# Substitutions in a nanobody modelled against a bacterial EndoU nuclease domain

The surface covered by the binder was a patch of largely hydrophobic β-strands, bordered by a helix and by loops carrying charged and polar side chains. It belonged to the target, an EndoU nuclease domain-containing protein from Lachnospiraceae, and the binder was a nanobody (VHH).

Target sequence: MQAQDFSPEGAGMSSGDLNWDKVVSKKGETRIDHVNRHSTPNPQRTTHGVFNGNPQDIINQAWKNKGNVVPIDDGMGGKIYNIPYKNAGYESGSINAGAKMDYITIIVVDGTNDVIAAFPSFGDYVK

Starting nanobody: QVQLVESGGGLVQPGRSLRLSCAASGYTSGIYEMAWYRQAPGKQRELVASIFADDTTRYADSVKGRFTISRDNGKNTVYLQMNSLKPEDTAVYYCNVNVGKYWGQGTQVTVSS

A model of the two together, with the target as the first chain:
């Protein structure tokens, strides 16, 4: 009997690289295209985080280093990971314009590493 | 403090349409996802549709192709266009922000001949 697992609930499902190619729009737009919207400010929105660097690189690094973050079930086949990431980005939307964001939120298809969405956040995307 | 106000519910015949609206106000932190849930009598509350701040949308299989979630870019208002309504869509519909963090009071949708 093996008792080497200290956090078994996510270990096997959280290993491996994110898959950026599985969720595509009707017109073939990838999740990379969607997360790149967070490369530029959008003050027309109430909430719009902007990455302090290349979105895909930061998101992949956050995923690799997520540790024992417990995901939130979104009730529709998605898992939400709120991953601490110092100076991940800033708020460009109108609510808290300019505020520092120290989290990366990543949503994947449950049971997979298929990216649905990812963006910098304040880490308050939980109940 | 965040307040969510739903509107647009009503009694309609099968095959007709309704459009629900939810206006959010009073927020002091990020709004990353807005959603519609519903609860029919004797059933558990279920997620119907959600829209993320980057406009990514998700739908329950039971409503896919019939319902459309959208939002107003300059306001925190989310809409649910419900087409081809069926008696099985009868429920109280609730607006939600950030996966259960904030809830509206609900608006009744009744589909009956």
């Amino acid at each position: 009997m093996q008792a080497q697992d200290f956090s078994p609930e996510g270990a096997g499902m959280s290993s491996g690289d994110l898959n950026w190619d599985k969720v595509v729009s009707k017109k073939g737009e990838t999740r990379i295209d969607h997360v790149n919207r967070h490369s530029t400010p959008n003050p027309q929105r109430t909430t719009h985080g902007v990455f302090n660097g290349n979105p895909q690189d930061i998101i992949n690094q956050a995923w690799k280093n997520k540790g024992n973050v417990v995901p939130i079930d979104d009730g529709m086949g998605g898992k939400i990971y709120n991953i601490p990431y110092k100076n991940a980005g800033y708020e460009s939307g109108s609510i808290n314009a300019g505020a520092k964001m120290d989290y990366i939120t990543i949503i994947v298809v449950d049971g997979t590493n298929d990216v649905i969405a990812a963006f910098p956040s304040f880490g308050d995307y939980v109940k | 403090q965040v307040q969510l106000v739903e509107s647009g519910g009503g009694l309609v015949q099968p095959g007709r349409s309704l459009r629900l609206s939810c206006a959010a106000s009073g927020y002091t932190s990020g709004i990353y996802e807005m959603a519609w849930y519903r609860q029919a009598p004797g059933k558990q509350r279920e997620l119907v549709a959600s829209i993320f701040a980057d406009d990514t949308t998700r739908y329950a299989d039971s409503v896919k192709g019939r319902f459309t979630i959208s939002r107003d870019n300059g306001k925190n208002t989310v809409y649910l266009q419900m087409n081809s309504l069926k008696p099985e869509d009868t429920a109280v519909y609730y607006c939600n922000v950030n996966v259960g963090k904030y809830w509206g009071q609900g608006t009744q949708v009744t589909v009956s001949s």

Nothing was measured in a laboratory: structures and outcomes alike were computed by a predictive model. Residues were numbered sequentially along each chain, without an antibody numbering scheme. Each variant was made from, and compared with, the working design, meaning the best design up to that point.

## 1. R58T

The CDR2 substitution R58T gave a large predicted loss. In the starting design, R58 formed a salt bridge with target D74, hydrogen-bonded to the backbone of target M76, and lay against target M76 and I116. Threonine is short and uncharged, so it probably could neither reach the aspartate nor cover the hydrophobic side chains. The variant could not be placed reliably on the target, and R58 was kept.

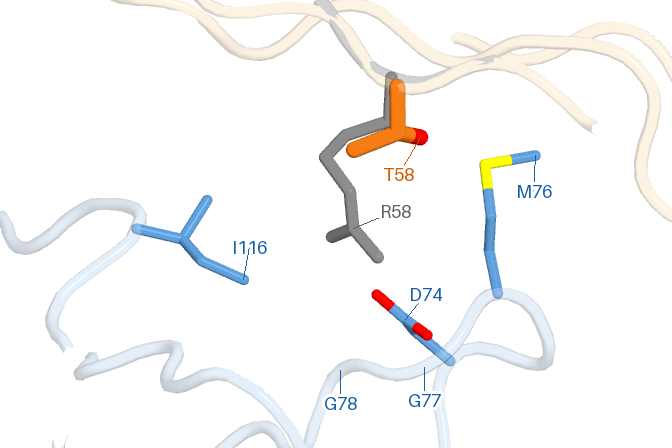
R58T laid onto the earlier design's pose, with the old side chain in gray, the new one in orange, and target residues including D74, M76 and I116 in blue. The close-ups each come from a single predicted structure, whose polar contacts are dashed; a bond that most other predictions lack is treated as absent in the text.

## 2. A53R

With A53R, also in CDR2, the nanobody was expected to be a much stronger binder. Alanine had offered only a backbone hydrogen bond to target R45. Arginine made its backbone bond to target T47 instead, rested against target T47 and F119, and formed a salt bridge with target E91. Its long aliphatic stem and charged tip appeared to suit a site where an aromatic ring lay near an acid.

Elsewhere, binder S29, Y32 and F52 gained packing against target N96, F122 and F119, respectively, while binder T28, S29 and I31 lost hydrogen bonds. A53R was carried forward.

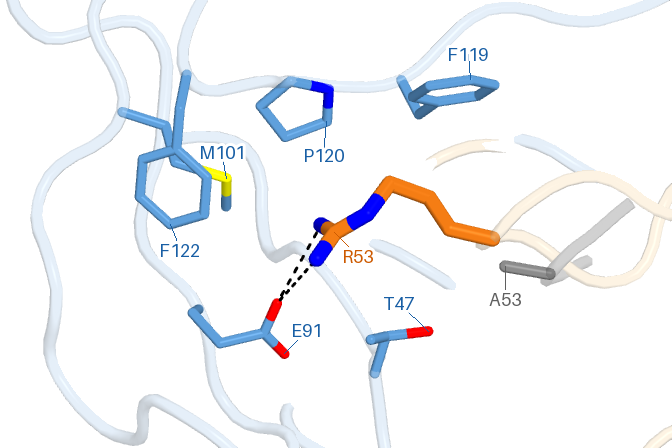
A53R with nearby target residues, including T47, E91 and F119.

## 3. Y32K

Y32K, in CDR1, was predicted to destabilize the complex severely. The tyrosine had lain along target S121, F122, D124 and Y125, hydrogen-bonding to D124 and the backbone of F122. Although lysine could in principle pair with the aspartate, no dependable binding arrangement emerged. A flexible, charged chain was probably a poor replacement for a broad aromatic ring, and the substitution was dropped.

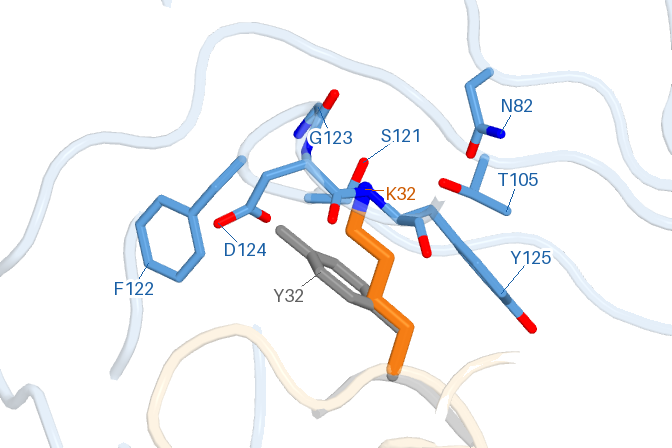
Y32K superimposed on the earlier pose, beside target S121, F122, D124 and Y125.

## 4. D55E

A large predicted loss followed the conservative CDR2 substitution D55E. The aspartate had formed a salt bridge with R45 in a target loop, whereas the variant's position on the target was uncertain. Glutamate carries the same charge on a chain one methylene longer, which suggested that the placement of the carboxylate, or its effect on the shape of CDR2, mattered. D55 stayed.

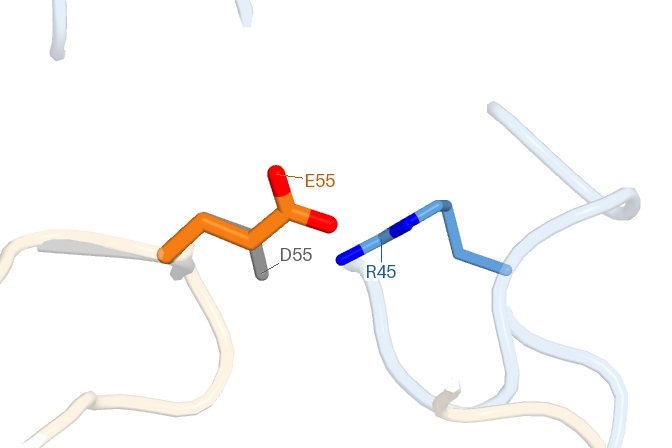
D55E superimposed on the earlier pose, next to target R45.

## 5. D54F

The neighbouring CDR2 variant, D54F, was expected to be a far weaker binder. In the working design, D54 hydrogen-bonded through both backbone and side chain to H34 in a target helix, and sat against target H34 and F119. No reliable complex was obtained with phenylalanine. Its ring cannot reproduce the side-chain hydrogen bond and may have been too bulky for the site, so D54 was retained.

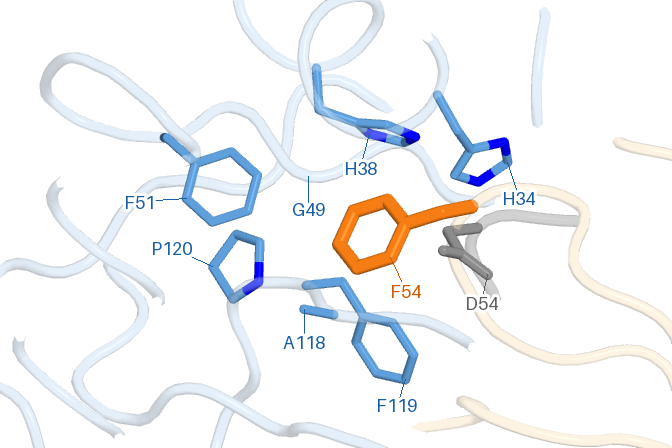
D54F laid onto the earlier pose, with target H34, H38 and F119 among the residues drawn.

## 6. N98I

In CDR3, N98I was predicted to destabilize the complex greatly. The asparagine had leaned against target Y125, and the variant was too uncertainly placed for new contacts to be assigned. Isoleucine can also pack against a ring, so that contact alone did not explain the result. Its branching or lack of polarity may have disturbed the loop. The working design was unchanged.

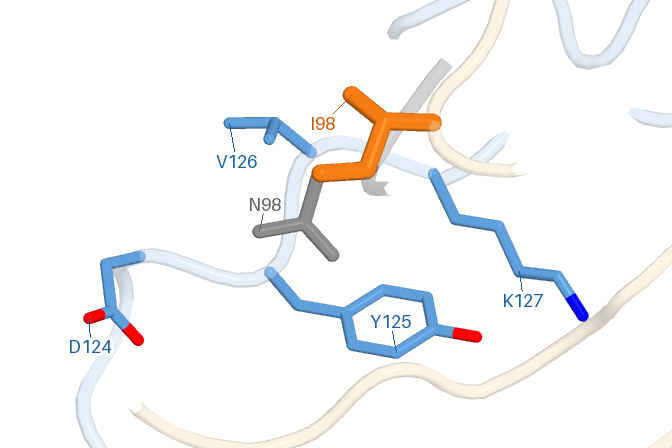
N98I with target D124, Y125, V126 and K127.

## 7. R58T

R58T was tried again, now in a CDR2 containing R53, and the predicted loss was again large. Binder R58 had still been paired with target D74, bonded to the backbone of target M76, and in contact with target M76 and I116. The threonine variant once more lacked a credible binding mode. The arginine at binder position 53 evidently did not make R58 dispensable, and both remained.

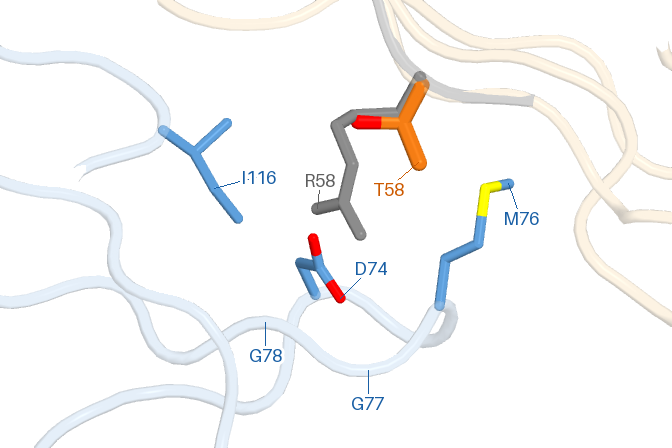
R58T overlaid on the earlier pose, near target D74, M76 and I116.

## 8. K101I

The CDR3 substitution K101I produced a nanobody expected to be a much weaker binder. The lysine only grazed target D124 and V126 in the working design, and the variant had no well-defined position, so the contacts explained little. K101 had formed a salt bridge with target D124 in the starting design, and a positive charge near that acid may still have helped. Lysine was kept.

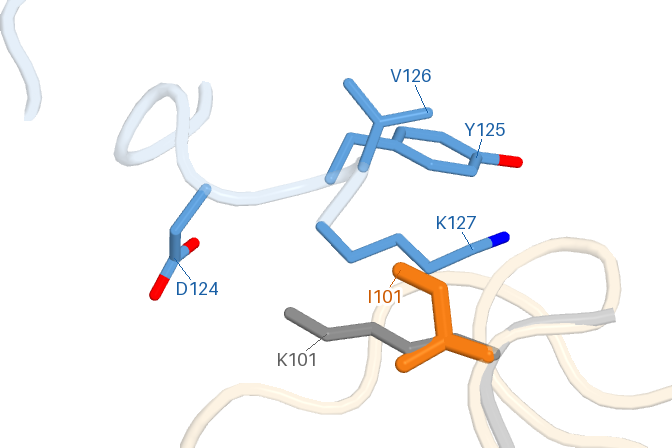
K101I overlaid on the earlier pose, alongside target D124, Y125, V126 and K127.

## 9. Y32W

Y32W, in CDR1, was predicted to stabilize the complex. The tyrosine's packing and hydrogen bonds along the target stretch from S121 to Y125 gave way to tryptophan contacts with target I72, I80 and F119. Binder F52 also gained contact with target I80, and binder V99 with target I72. Taken with the lysine result, this suggested that the position favored an aromatic side chain, with the larger indole better able to cover the hydrophobic patch. W32 joined R53 in the working design.

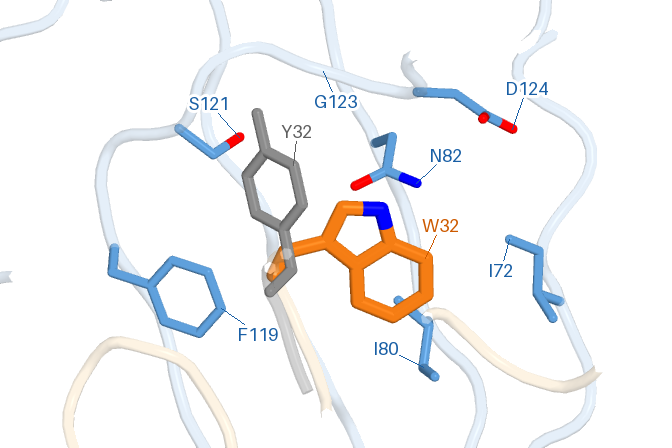
Y32W with surrounding target residues, including I72, I80 and F119.

## 10. N98H

Placing histidine in CDR3 through N98H brought a large predicted loss. By this stage the asparagine had no persistent contact with the target, and the variant could not be positioned with confidence. The contacts therefore offered no explanation, although an effect on loop conformation would have fitted both this result and N98I. The substitution was discarded.

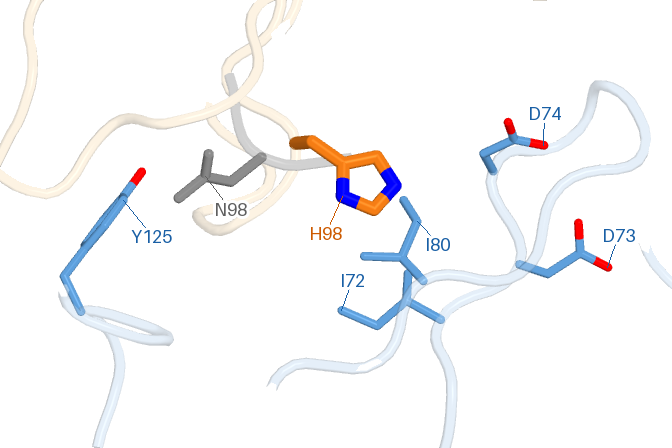
N98H laid onto the earlier pose, with target I72, D74, I80 and Y125.

## 11. S29Q

The CDR1 substitution S29Q left predicted binding essentially unchanged. Serine had rested against target N96 and F122, both in loops, and glutamine did the same. The longer polar side chain seemed to fit without finding any new partner. The working design kept S29.

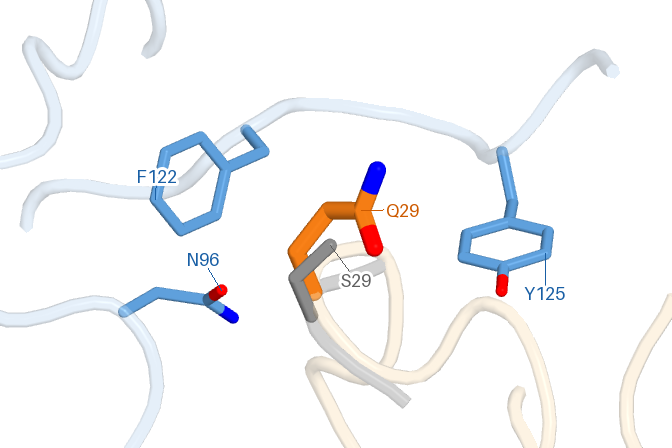
S29Q beside target N96, F122 and Y125.

## 12. I31V

Neither a gain nor a loss of any note was predicted for I31V in CDR1. Isoleucine had made no lasting target contact, and valine merely brushed target V126, which binder Y102 now also contacted. Trimming one carbon from a side chain so little engaged probably mattered little, and the substitution was not carried forward.

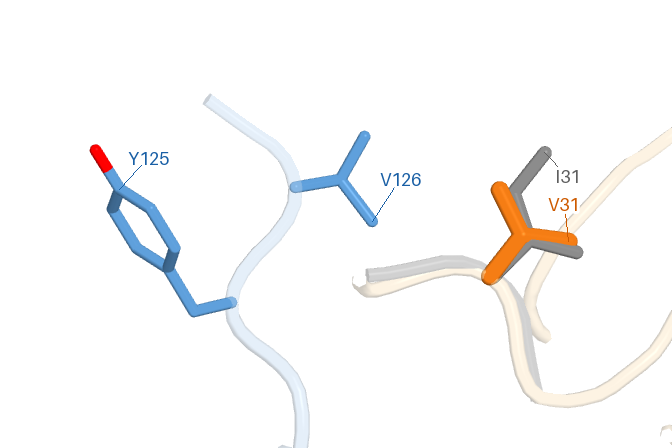
I31V near target Y125 and V126.

## 13. R53V

R53V, in CDR2, was predicted to destabilize the complex markedly. Valine preserved the packing against target T47 and F119, but lost the salt bridge to target E91 and the backbone hydrogen bond to T47. Binder framework residue R71 also lost its hydrogen bonds to target T46 and T47, and binder W32 exchanged contact with target I72 for Y125. New contacts from binder L47 to target G75 and binder N76 to target T46 did not compensate.

Alanine and valine both fared far worse than arginine, suggesting that reach and positive charge mattered more than hydrophobic contact alone. R53 was retained.

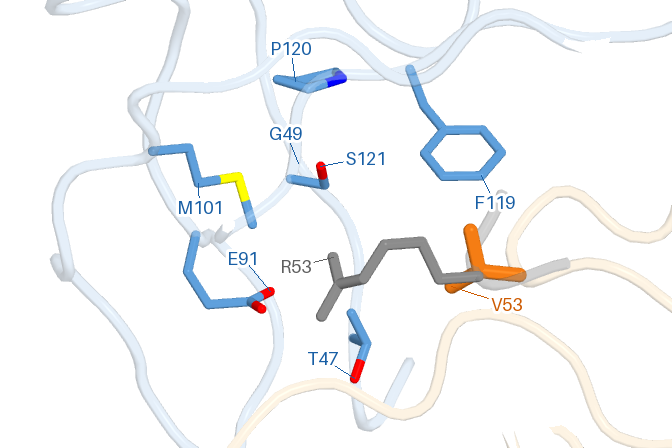
R53V among target residues including T47, E91 and F119.

## 14. F52M

The CDR2 variant F52M was expected to be a far weaker binder. Phenylalanine had lain across I80, I107 and F119 on the target's strands, whereas methionine yielded no trustworthy arrangement. Both are hydrophobic, so the flat, rigid ring was probably what suited this surface. F52 stayed in place.

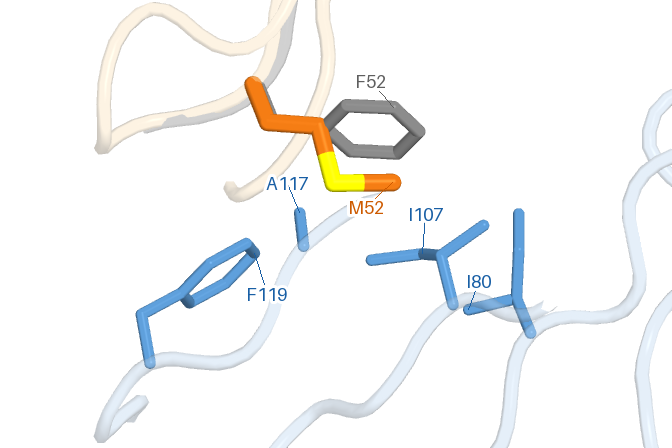
F52M superimposed on the earlier pose, with target I80, I107, A117 and F119.

## 15. N98W

For N98W in CDR3, the prediction was a large loss. The asparagine had no consistent target partner, and the variant's binding mode was unresolved, leaving the result unexplained by contacts. Isoleucine, histidine and tryptophan had now all been unfavorable, which hinted that the loop needed a small polar residue here. N98 was kept.

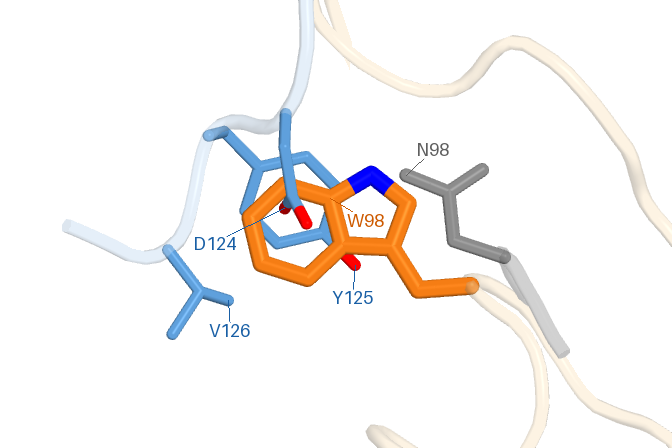
N98W overlaid on the earlier pose, near target D124, Y125 and V126.

## 16. G30R

G30R, in CDR1, gave a predicted gain. Glycine had only skimmed target G123 and Y125. Arginine hydrogen-bonded to the backbone of target F122 and D124 and lay against both residues and target Y125. Its guanidinium group, a good donor to backbone carbonyls, probably helped secure this C-terminal loop. Target Y125 also gained packing from binder V2 and I31 and a backbone hydrogen bond from binder Y27, although binder F52 lost contact with target I80. R30 was adopted.

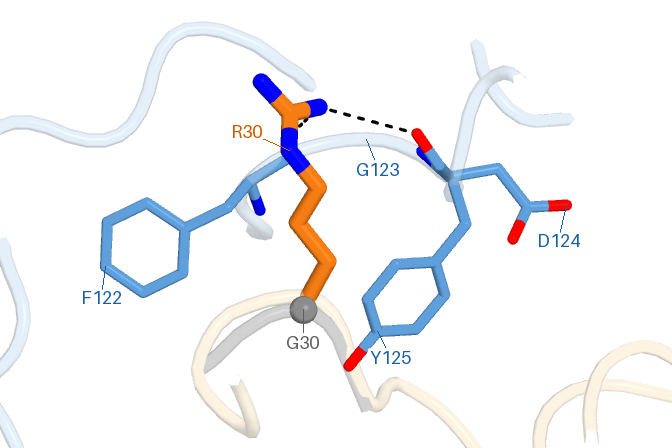
G30R with target F122, G123, D124 and Y125.

## The final design and the target's preferences

The best design overall combined G30R, Y32W and A53R. Its interface was modelled with confidence, and it was expected to be a much stronger binder than the starting nanobody.

Final nanobody: QVQLVESGGGLVQPGRSLRLSCAASGYTSRIWEMAWYRQAPGKQRELVASIFRDDTTRYADSVKGRFTISRDNGKNTVYLQMNSLKPEDTAVYYCNVNVGKYWGQGTQVTVSS

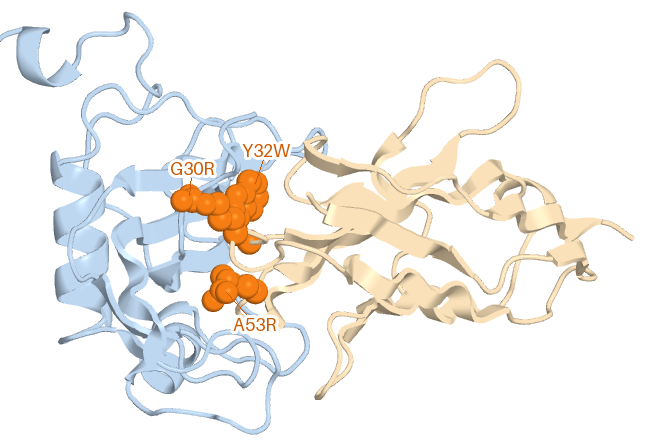
The whole final complex, with the target in pale blue, the binder in pale orange, and the side chains that differ from the start as orange spheres.

On the target's hydrophobic patch, the predictions favored aromatic binder side chains: tryptophan at position 32 against target I72, I80 and F119, and phenylalanine at 52 against target I107 and F119. Around the patch they favored arginines that combined packing with polar bonds, at binder position 53 for target E91, at 58 for target D74 and M76, and at 30 for the backbone of the target's C-terminal loop. Aspartates were preferred at binder positions 54 and 55, facing target H34 and R45.

In CDR3 the predictions favored keeping N98 and K101. These seemed peripheral in some intermediate models, yet both engaged target D124 and Y125 in the final one. Binder positions 29 and 31 tolerated the modest substitutions tried, without benefit.

The changes that the predictions argued against were replacing the aromatic rings with flexible chains, exchanging binder R53, R58 or K101 for shorter neutral residues, enlarging either aspartate, and placing a hydrophobic or ring-bearing side chain at binder position 98.